# Nanobody substitutions against a DUF2653 domain-containing protein

The target is a DUF2653 domain-containing protein from Bacillales.

Target sequence: MRLDEQDIINAVCLNMSTRKQLEPADIEVVLHWDEEFGYSAEVFWGERSQVLIEANLLEAIEQFMFTQMGERVFRNQIKLDLEDEIVSYIET

Starting nanobody, numbered sequentially along the chain: EVQLVESGGGLVQPGRSLTLSCAASGFTLSGLGLGWYRQAPGKQRELVAAILGTFTRYADSVKGRFTISRDNAKNSIYLQMNSLRPEDTALYYCAAIDFEDRKEYWGQGTQVTVSS

Folding the sequences together gives this model.
Amino acid sequence: MRLDEQDIINAVCLNMSTRKQLEPADIEVVLHWDEEFGYSAEVFWGERSQVLIEANLLEAIEQFMFTQMGERVFRNQIKLDLEDEIVSYIET
Amino acid sequence: EVQLVESGGGLVQPGRSLTLSCAASGFTLSGLGLGWYRQAPGKQRELVAAILGTFTRYADSVKGRFTISRDNAKNSIYLQMNSLRPEDTALYYCAAIDFEDRKEYWGQGTQVTVSS
């Protein structure tokens, strides 16, 4: 199973909306890859922002799969990759 | 000890309603991903309903008929099942998932049989 960049952005939005009690529409997400620091996300709401590290992205994908896909997946099944965009594969 | 215990299953006629309950002991349900799953003979276990925070999800086959809810004061999860059909016959399990700790809690299941 493959999640595209928008799927990952949606997962981060859902995670942050739950944590901060925000509406998903009020959240903006930018995904990053860095050769030294790996995958991350910048999350913006109002005049605030926060950086989520790779572990936070994997947790967000786990929650997304549970609530949006009805699937229980574990972090060792989730593989982030850099193609034309940041994507995720779910190994079953 | 830590456990989830389902109750409320039984034999009901098609078109009738049933409420399943799942009580947690030894841990708190607040903040966890909560779900009801079912497994019919010869089929794979499937998610019926899930709740995390304010977000809910239902299987397409039960949308509009089933409702998941929780009562934090009673540390319990519920599944209201309306307009029951023979294809809803299954062993129903409740589950709680702590995504932060990666711990899962599962009940032993309660049988629901919908038959004339």

All structures and binding effects here are model predictions, and experiments might show otherwise.

## I97→E/F99→E

The CDR3 substitutions I97→E/F99→E are expected to reduce affinity greatly. In the starting design, both original side chains rest against target F66, with I97 also reaching target R72, and F99 target E62 and Q63. The variant cannot be placed reliably, perhaps because carboxylates suit neither an aromatic surface nor an acidic neighbour.

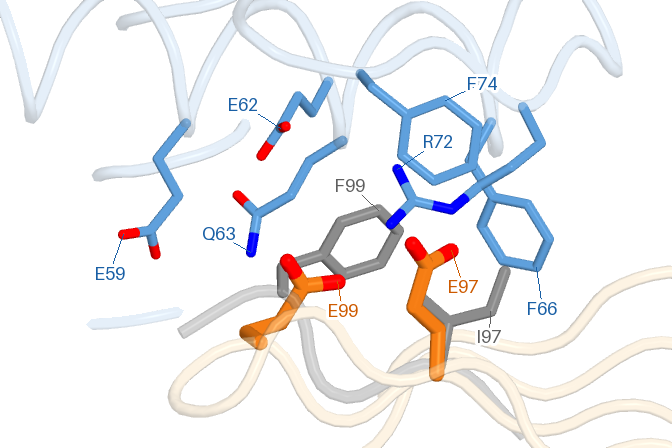
I97→E/F99→E overlaid on the earlier pose near target E62, F66 and R72, with old side chains gray, new ones orange and target residues blue. Only one of the repeated predictions is pictured each time, with dashes for its possible hydrogen bonds; only those that persist from model to model count as bonds in the text.

## R57→Y/F99→D

With R57→Y/F99→D, predicted affinity decreases sharply from the start. Binder R57, in CDR2, originally lies along target T67, Q68 and M69, but no dependable model shows the new contacts. Aspartate at 99 would again replace a ring with negative charge near target E62, a plausible cost that this pair does not isolate.

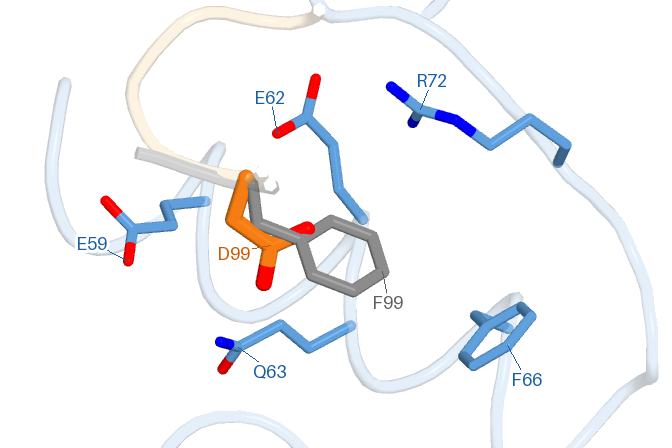
F99→D superimposed on the earlier pose beside target E62, Q63 and F66.

## R57→Y/E100→P

The modelled interface improves with R57→Y/E100→P, and this variant becomes the current lead. Tyrosine gives up the arginine's hydrogen bond to the backbone of target Q68, keeps target T67 and M69, and adds G70. In CDR3, proline settles against target E59, which the glutamate only grazed, while framework L47 gains contact with target F66.

Removing an acid near another acid may help, as may stiffening the loop, although neither substitution can be credited alone. Since Y57 is accommodated here, F99→D is the likelier cause of the preceding loss.

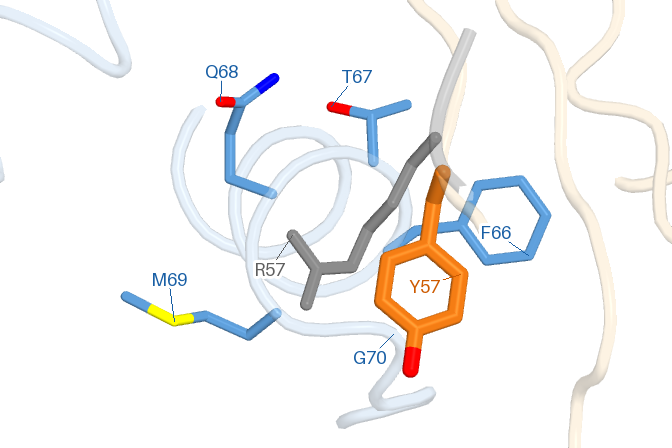
R57→Y alongside target T67, Q68, M69 and G70.

## A50→R/R102→N

A50→R/R102→N is predicted to destabilize the complex severely. In the current lead, the small A50 of CDR2 meets target F66, and R102 of CDR3 lies against the like-charged target R75. Asparagine should relieve that repulsion, so suspicion falls on the bulky arginine at 50, though the variant's geometry is too uncertain to confirm this.

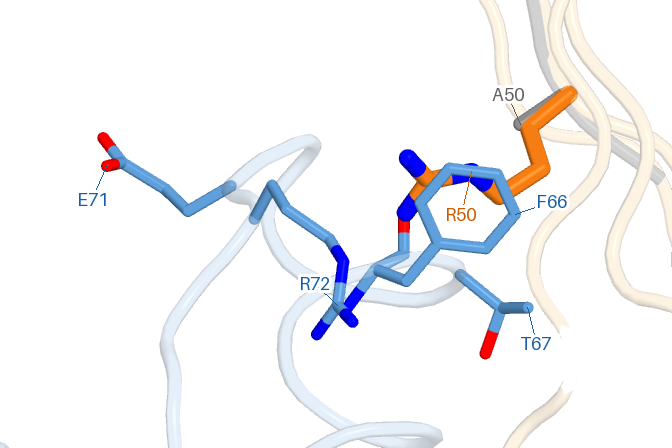
A50→R laid onto the earlier pose near target F66, T67 and R72.

## F55→K/R102→I

The F55→K/R102→I variant is predicted to bind far more weakly than the current lead, and it adopts no clear orientation. Lysine would bring charge to the spot where F55 of CDR2 touches the nonpolar target L14. Isoleucine would offer no polar partner to target R75, so either change could be responsible.

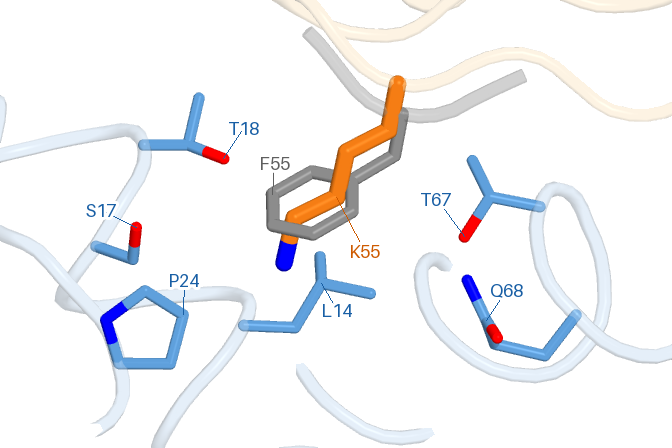
F55→K on the earlier pose, with target L14, S17 and P24.

## A50→I/Y57→N

Under A50→I/Y57→N, the modelled interface deteriorates markedly, leaving the new contacts undefined. A branched side chain at 50 may crowd target F66, while asparagine is probably too short to cover target T67, M69 and G70 as the tyrosine does.

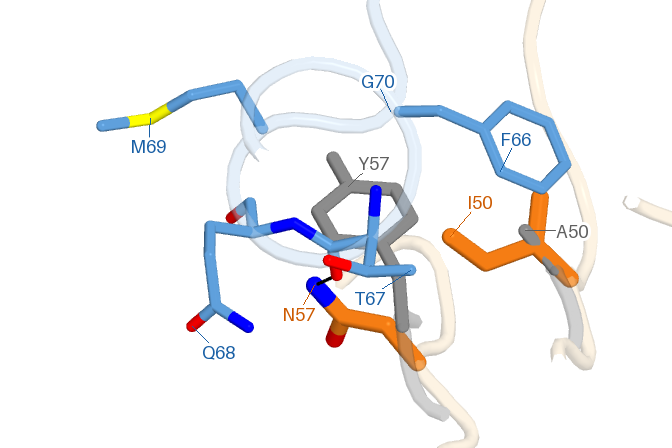
A50→I/Y57→N facing target F66, T67, M69 and G70.

## T56→H/F99→V

A large decrease in predicted affinity follows T56→H/F99→V. In the current lead, T56 only brushes target T67, whereas F99 lies against target E62, Q63 and F66 and hydrogen-bonds through its backbone to target R75. No trustworthy arrangement emerges for the variant. Valine may be too small, suggesting that hydrophobicity alone is insufficient at 99, but the histidine could also contribute.

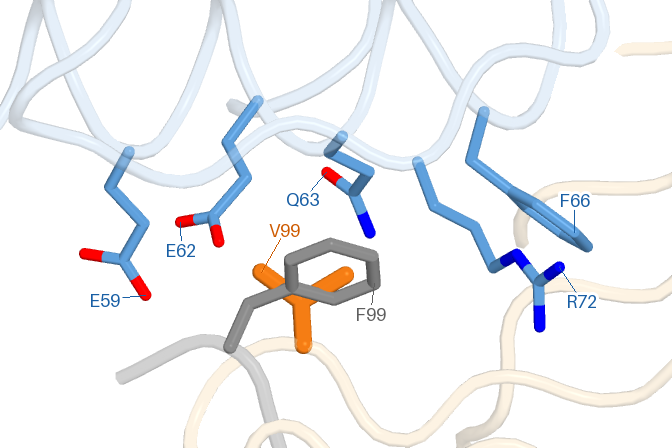
F99→V among target E59, E62, Q63 and F66.

## T54→S/F55→Y/R102→Q

Together, T54→S/F55→Y/R102→Q are expected to enhance affinity, and all three pass into the current lead. Y55 preserves the ring's contact with target L14, adds target T67 and forms a hydrogen bond to target S17. Q102 stays against target R75 without the arginine's positive charge, and binder E104 gains contact with target F74.

Position 54 has no persistent contact before or after. The added hydroxyl at 55 and the relief of repulsion at 102 are therefore the more plausible explanations, although their shares cannot be separated.

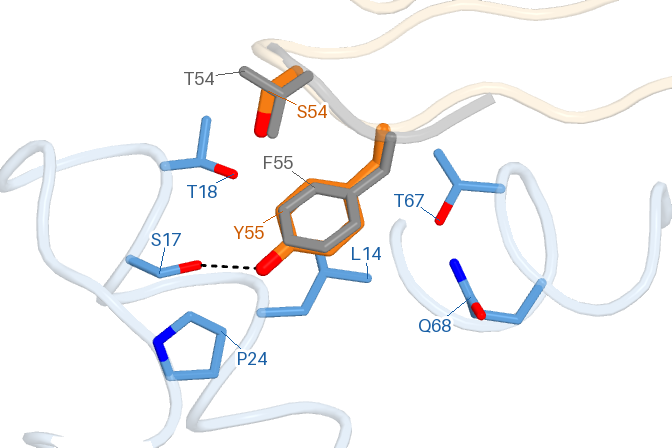
T54→S/F55→Y with target L14, S17, T18 and T67.

## G35→F/L52→Q/P100→E

G35→F/L52→Q/P100→E is predicted to destabilize the complex strongly, and no credible binding mode remains. Each change has a possible cost. Phenylalanine adds bulk where G35 of CDR1 skims target F66, glutamine makes the leucine's contact with target Q63 and T67 more polar, and glutamate returns negative charge to the vicinity of target E59.

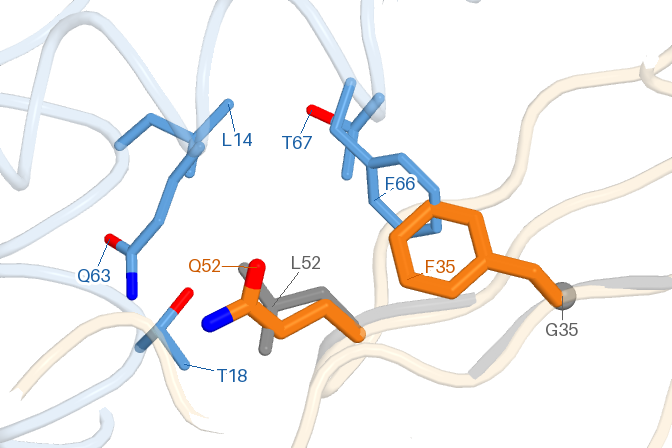
G35→F/L52→Q overlaid on the earlier pose near target Q63, F66 and T67.

## Y55→N/F99→Y

Predicted affinity decreases steeply for Y55→N/F99→Y, whose placement is unresolved. Asparagine removes the ring that spans target L14 and T67 and may not reach target S17. At 99, even an added hydroxyl might fit poorly among target E62, Q63 and F66, but the loss at 55 could be sufficient by itself.

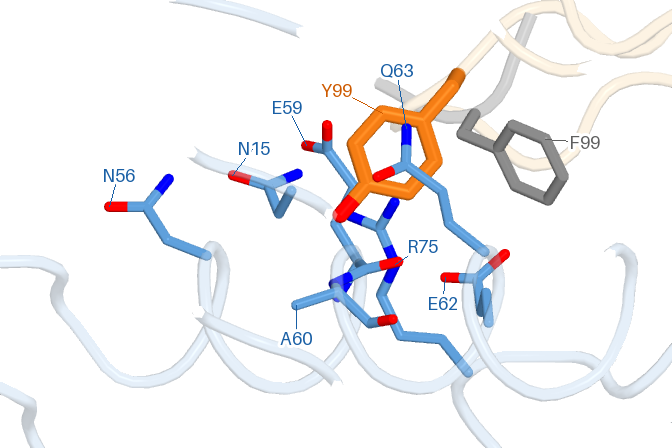
F99→Y set on the earlier pose beside target E59, E62 and Q63.

## G35→Q/T56→F/Y57→K

The nanobody carrying G35→Q/T56→F/Y57→K is predicted to bind much more weakly. Its contacts cannot be assigned, but in the current lead G35 and T56 only just reach target F66 and T67, respectively, and there may be little room to enlarge them. Lysine also lacks the flat face that Y57 presents to target T67, M69 and G70.

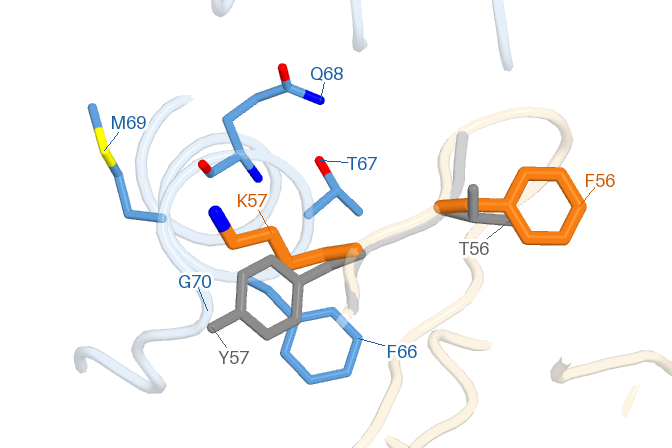
T56→F/Y57→K superimposed on the earlier pose along target F66 to G70.

## Y57→N/Q102→R

Y57→N/Q102→R is expected to reduce affinity substantially, and it yields no well-defined complex. Asparagine again removes the ring lying over target T67, M69 and G70, while arginine restores positive charge beside target R75. Lost packing and renewed repulsion may act together.

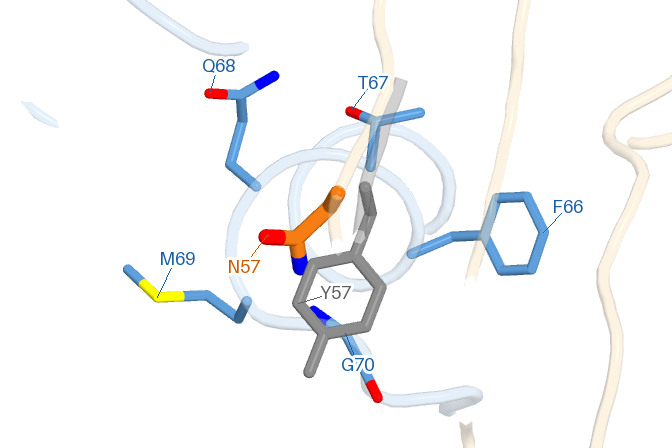
Y57→N next to target T67, M69 and G70.

## G33→H/G35→N

With G33→H/G35→N in CDR1, the modelled interface deteriorates badly. Both glycines sit at the edge of contact with target F66, and their replacements cannot be located with confidence. Glycine may leave space for that ring or permit a backbone shape that other residues disfavor, so a marginal contact need not mean room to grow.

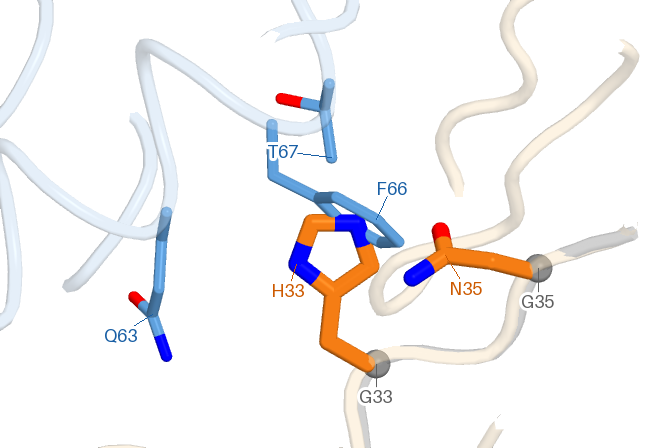
G33→H/G35→N on the earlier pose, with target Q63, F66 and T67.

## Y55→F/Y57→R/Q102→R

The reversions Y55→F/Y57→R/Q102→R bring a large decrease in predicted affinity. They remove the hydroxyl available to target S17 and the ring beside target G70, and reinstate like charge near target R75. This agrees with the earlier gains, but the contacts do not explain why a sequence so close to the start has no reliable placement at all.

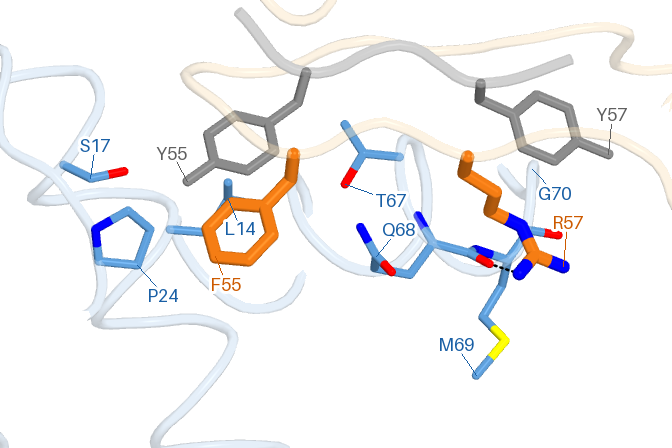
Y55→F/Y57→R near target L14, S17, T67 and G70.

## G33→R/E104→D

G33→R/E104→D is predicted to destabilize the complex greatly, leaving its geometry uncertain. In the current lead, E104 of CDR3 forms a salt bridge with target R72 and touches target F74. Aspartate keeps the charge with less reach, whereas arginine at 33 introduces both bulk and charge near target F66.

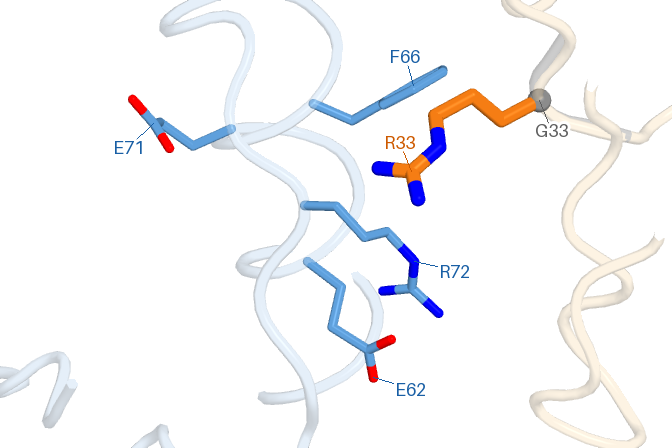
G33→R laid onto the earlier pose among target E62, F66, E71 and R72.

## I51→M/E104→D

The I51→M/E104→D variant is predicted to bind more tightly and becomes the current lead. D104 retains the salt bridge with target R72 but loses contact with target F74, and M51 in CDR2, like the isoleucine, hardly reaches target F66. These contacts do not account for the gain. They do show that aspartate can serve at 104, which points to G33→R as the main liability in the previous variant.

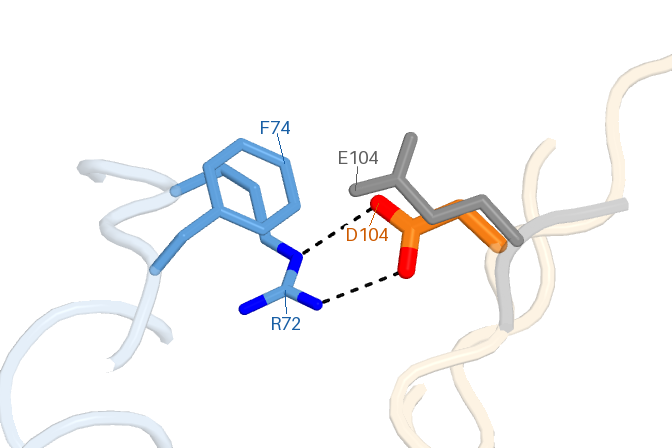
E104→D beside target R72 and F74.

## G53→H/I97→K

For G53→H/I97→K, predicted affinity decreases heavily. H53 rests on target T18, which the glycine scarcely reached, and K97 still contacts target F66 and R72 but brings positive charge close to the latter. Binder Q102 trades its hydrogen bond to target R75 for one to target E62 and meets target F74, while binder F99 gains target R72. Repulsion at 97 plausibly outweighs the added contacts, although the histidine is not tested separately.

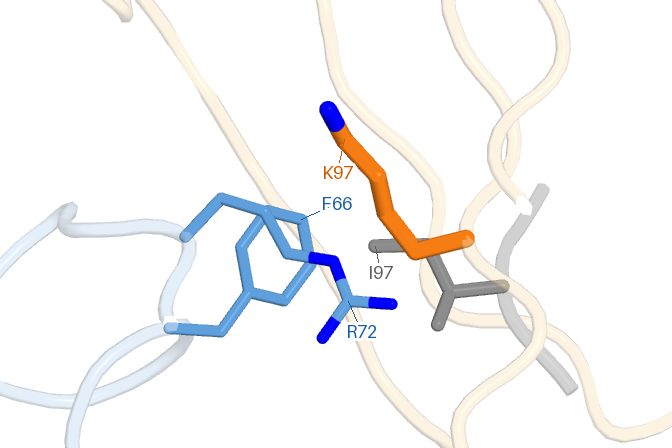
I97→K with target F66 and R72.

## Y57→F/D104→R

Much weaker binding is predicted for Y57→F/D104→R, which has no convincing docked arrangement. Arginine at 104 would turn the salt bridge with target R72 into a repulsion. That seems more damaging than losing a hydroxyl near target T67, M69 and G70, so tolerance of phenylalanine at 57 remains an open question.

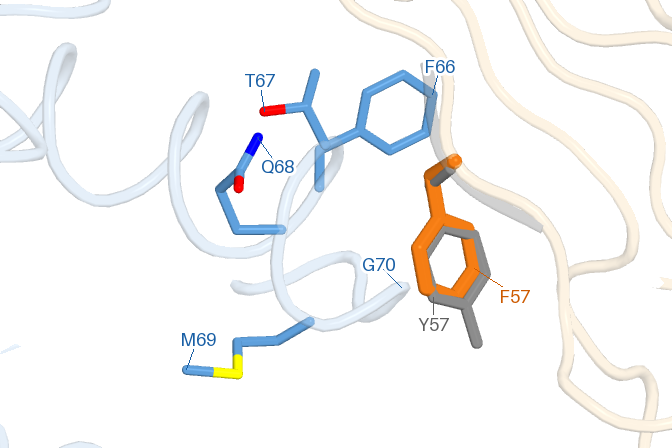
Y57→F overlaid on the earlier pose near target T67, M69 and G70.

## I51→M/T54→S/F55→Y/R57→Y/E100→P/R102→Q/E104→D

The best design overall carries these seven substitutions. It is predicted to bind far more tightly than the starting nanobody, and its interface is modelled with confidence.

Final sequence: EVQLVESGGGLVQPGRSLTLSCAASGFTLSGLGLGWYRQAPGKQRELVAAMLGSYTYYADSVKGRFTISRDNAKNSIYLQMNSLRPEDTALYYCAAIDFPDQKDYWGQGTQVTVSS

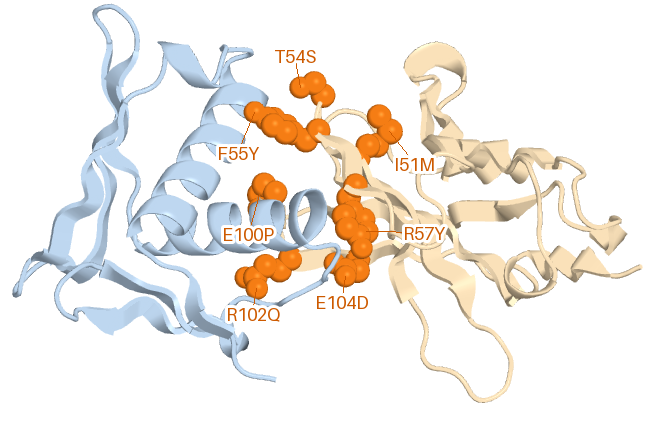
The final complex, with the target pale blue, the binder pale orange and side chains that differ from the start as orange spheres.

The predictions favor a nonpolar surround for target F66, supplied by binder L47, A50, I97 and F99, with L52 against target Q63 and T67. Tyrosine is favored at binder 55, where it combines packing on target L14 with a hydrogen bond to target S17, and at binder 57, where it covers target T67, M69 and G70. The target's charged residues are best met by proline at 100 beside E59, neutral glutamine at 102 beside R75, and an acid at 104 paired with R72.

The models disfavor charge at binder 97 or 99, loss of the rings at 55, 57 or 99, larger residues at 33, 35 or 50, and positive charge facing target R72 or R75. Because every variant combines substitutions, these preferences for individual positions remain inferences.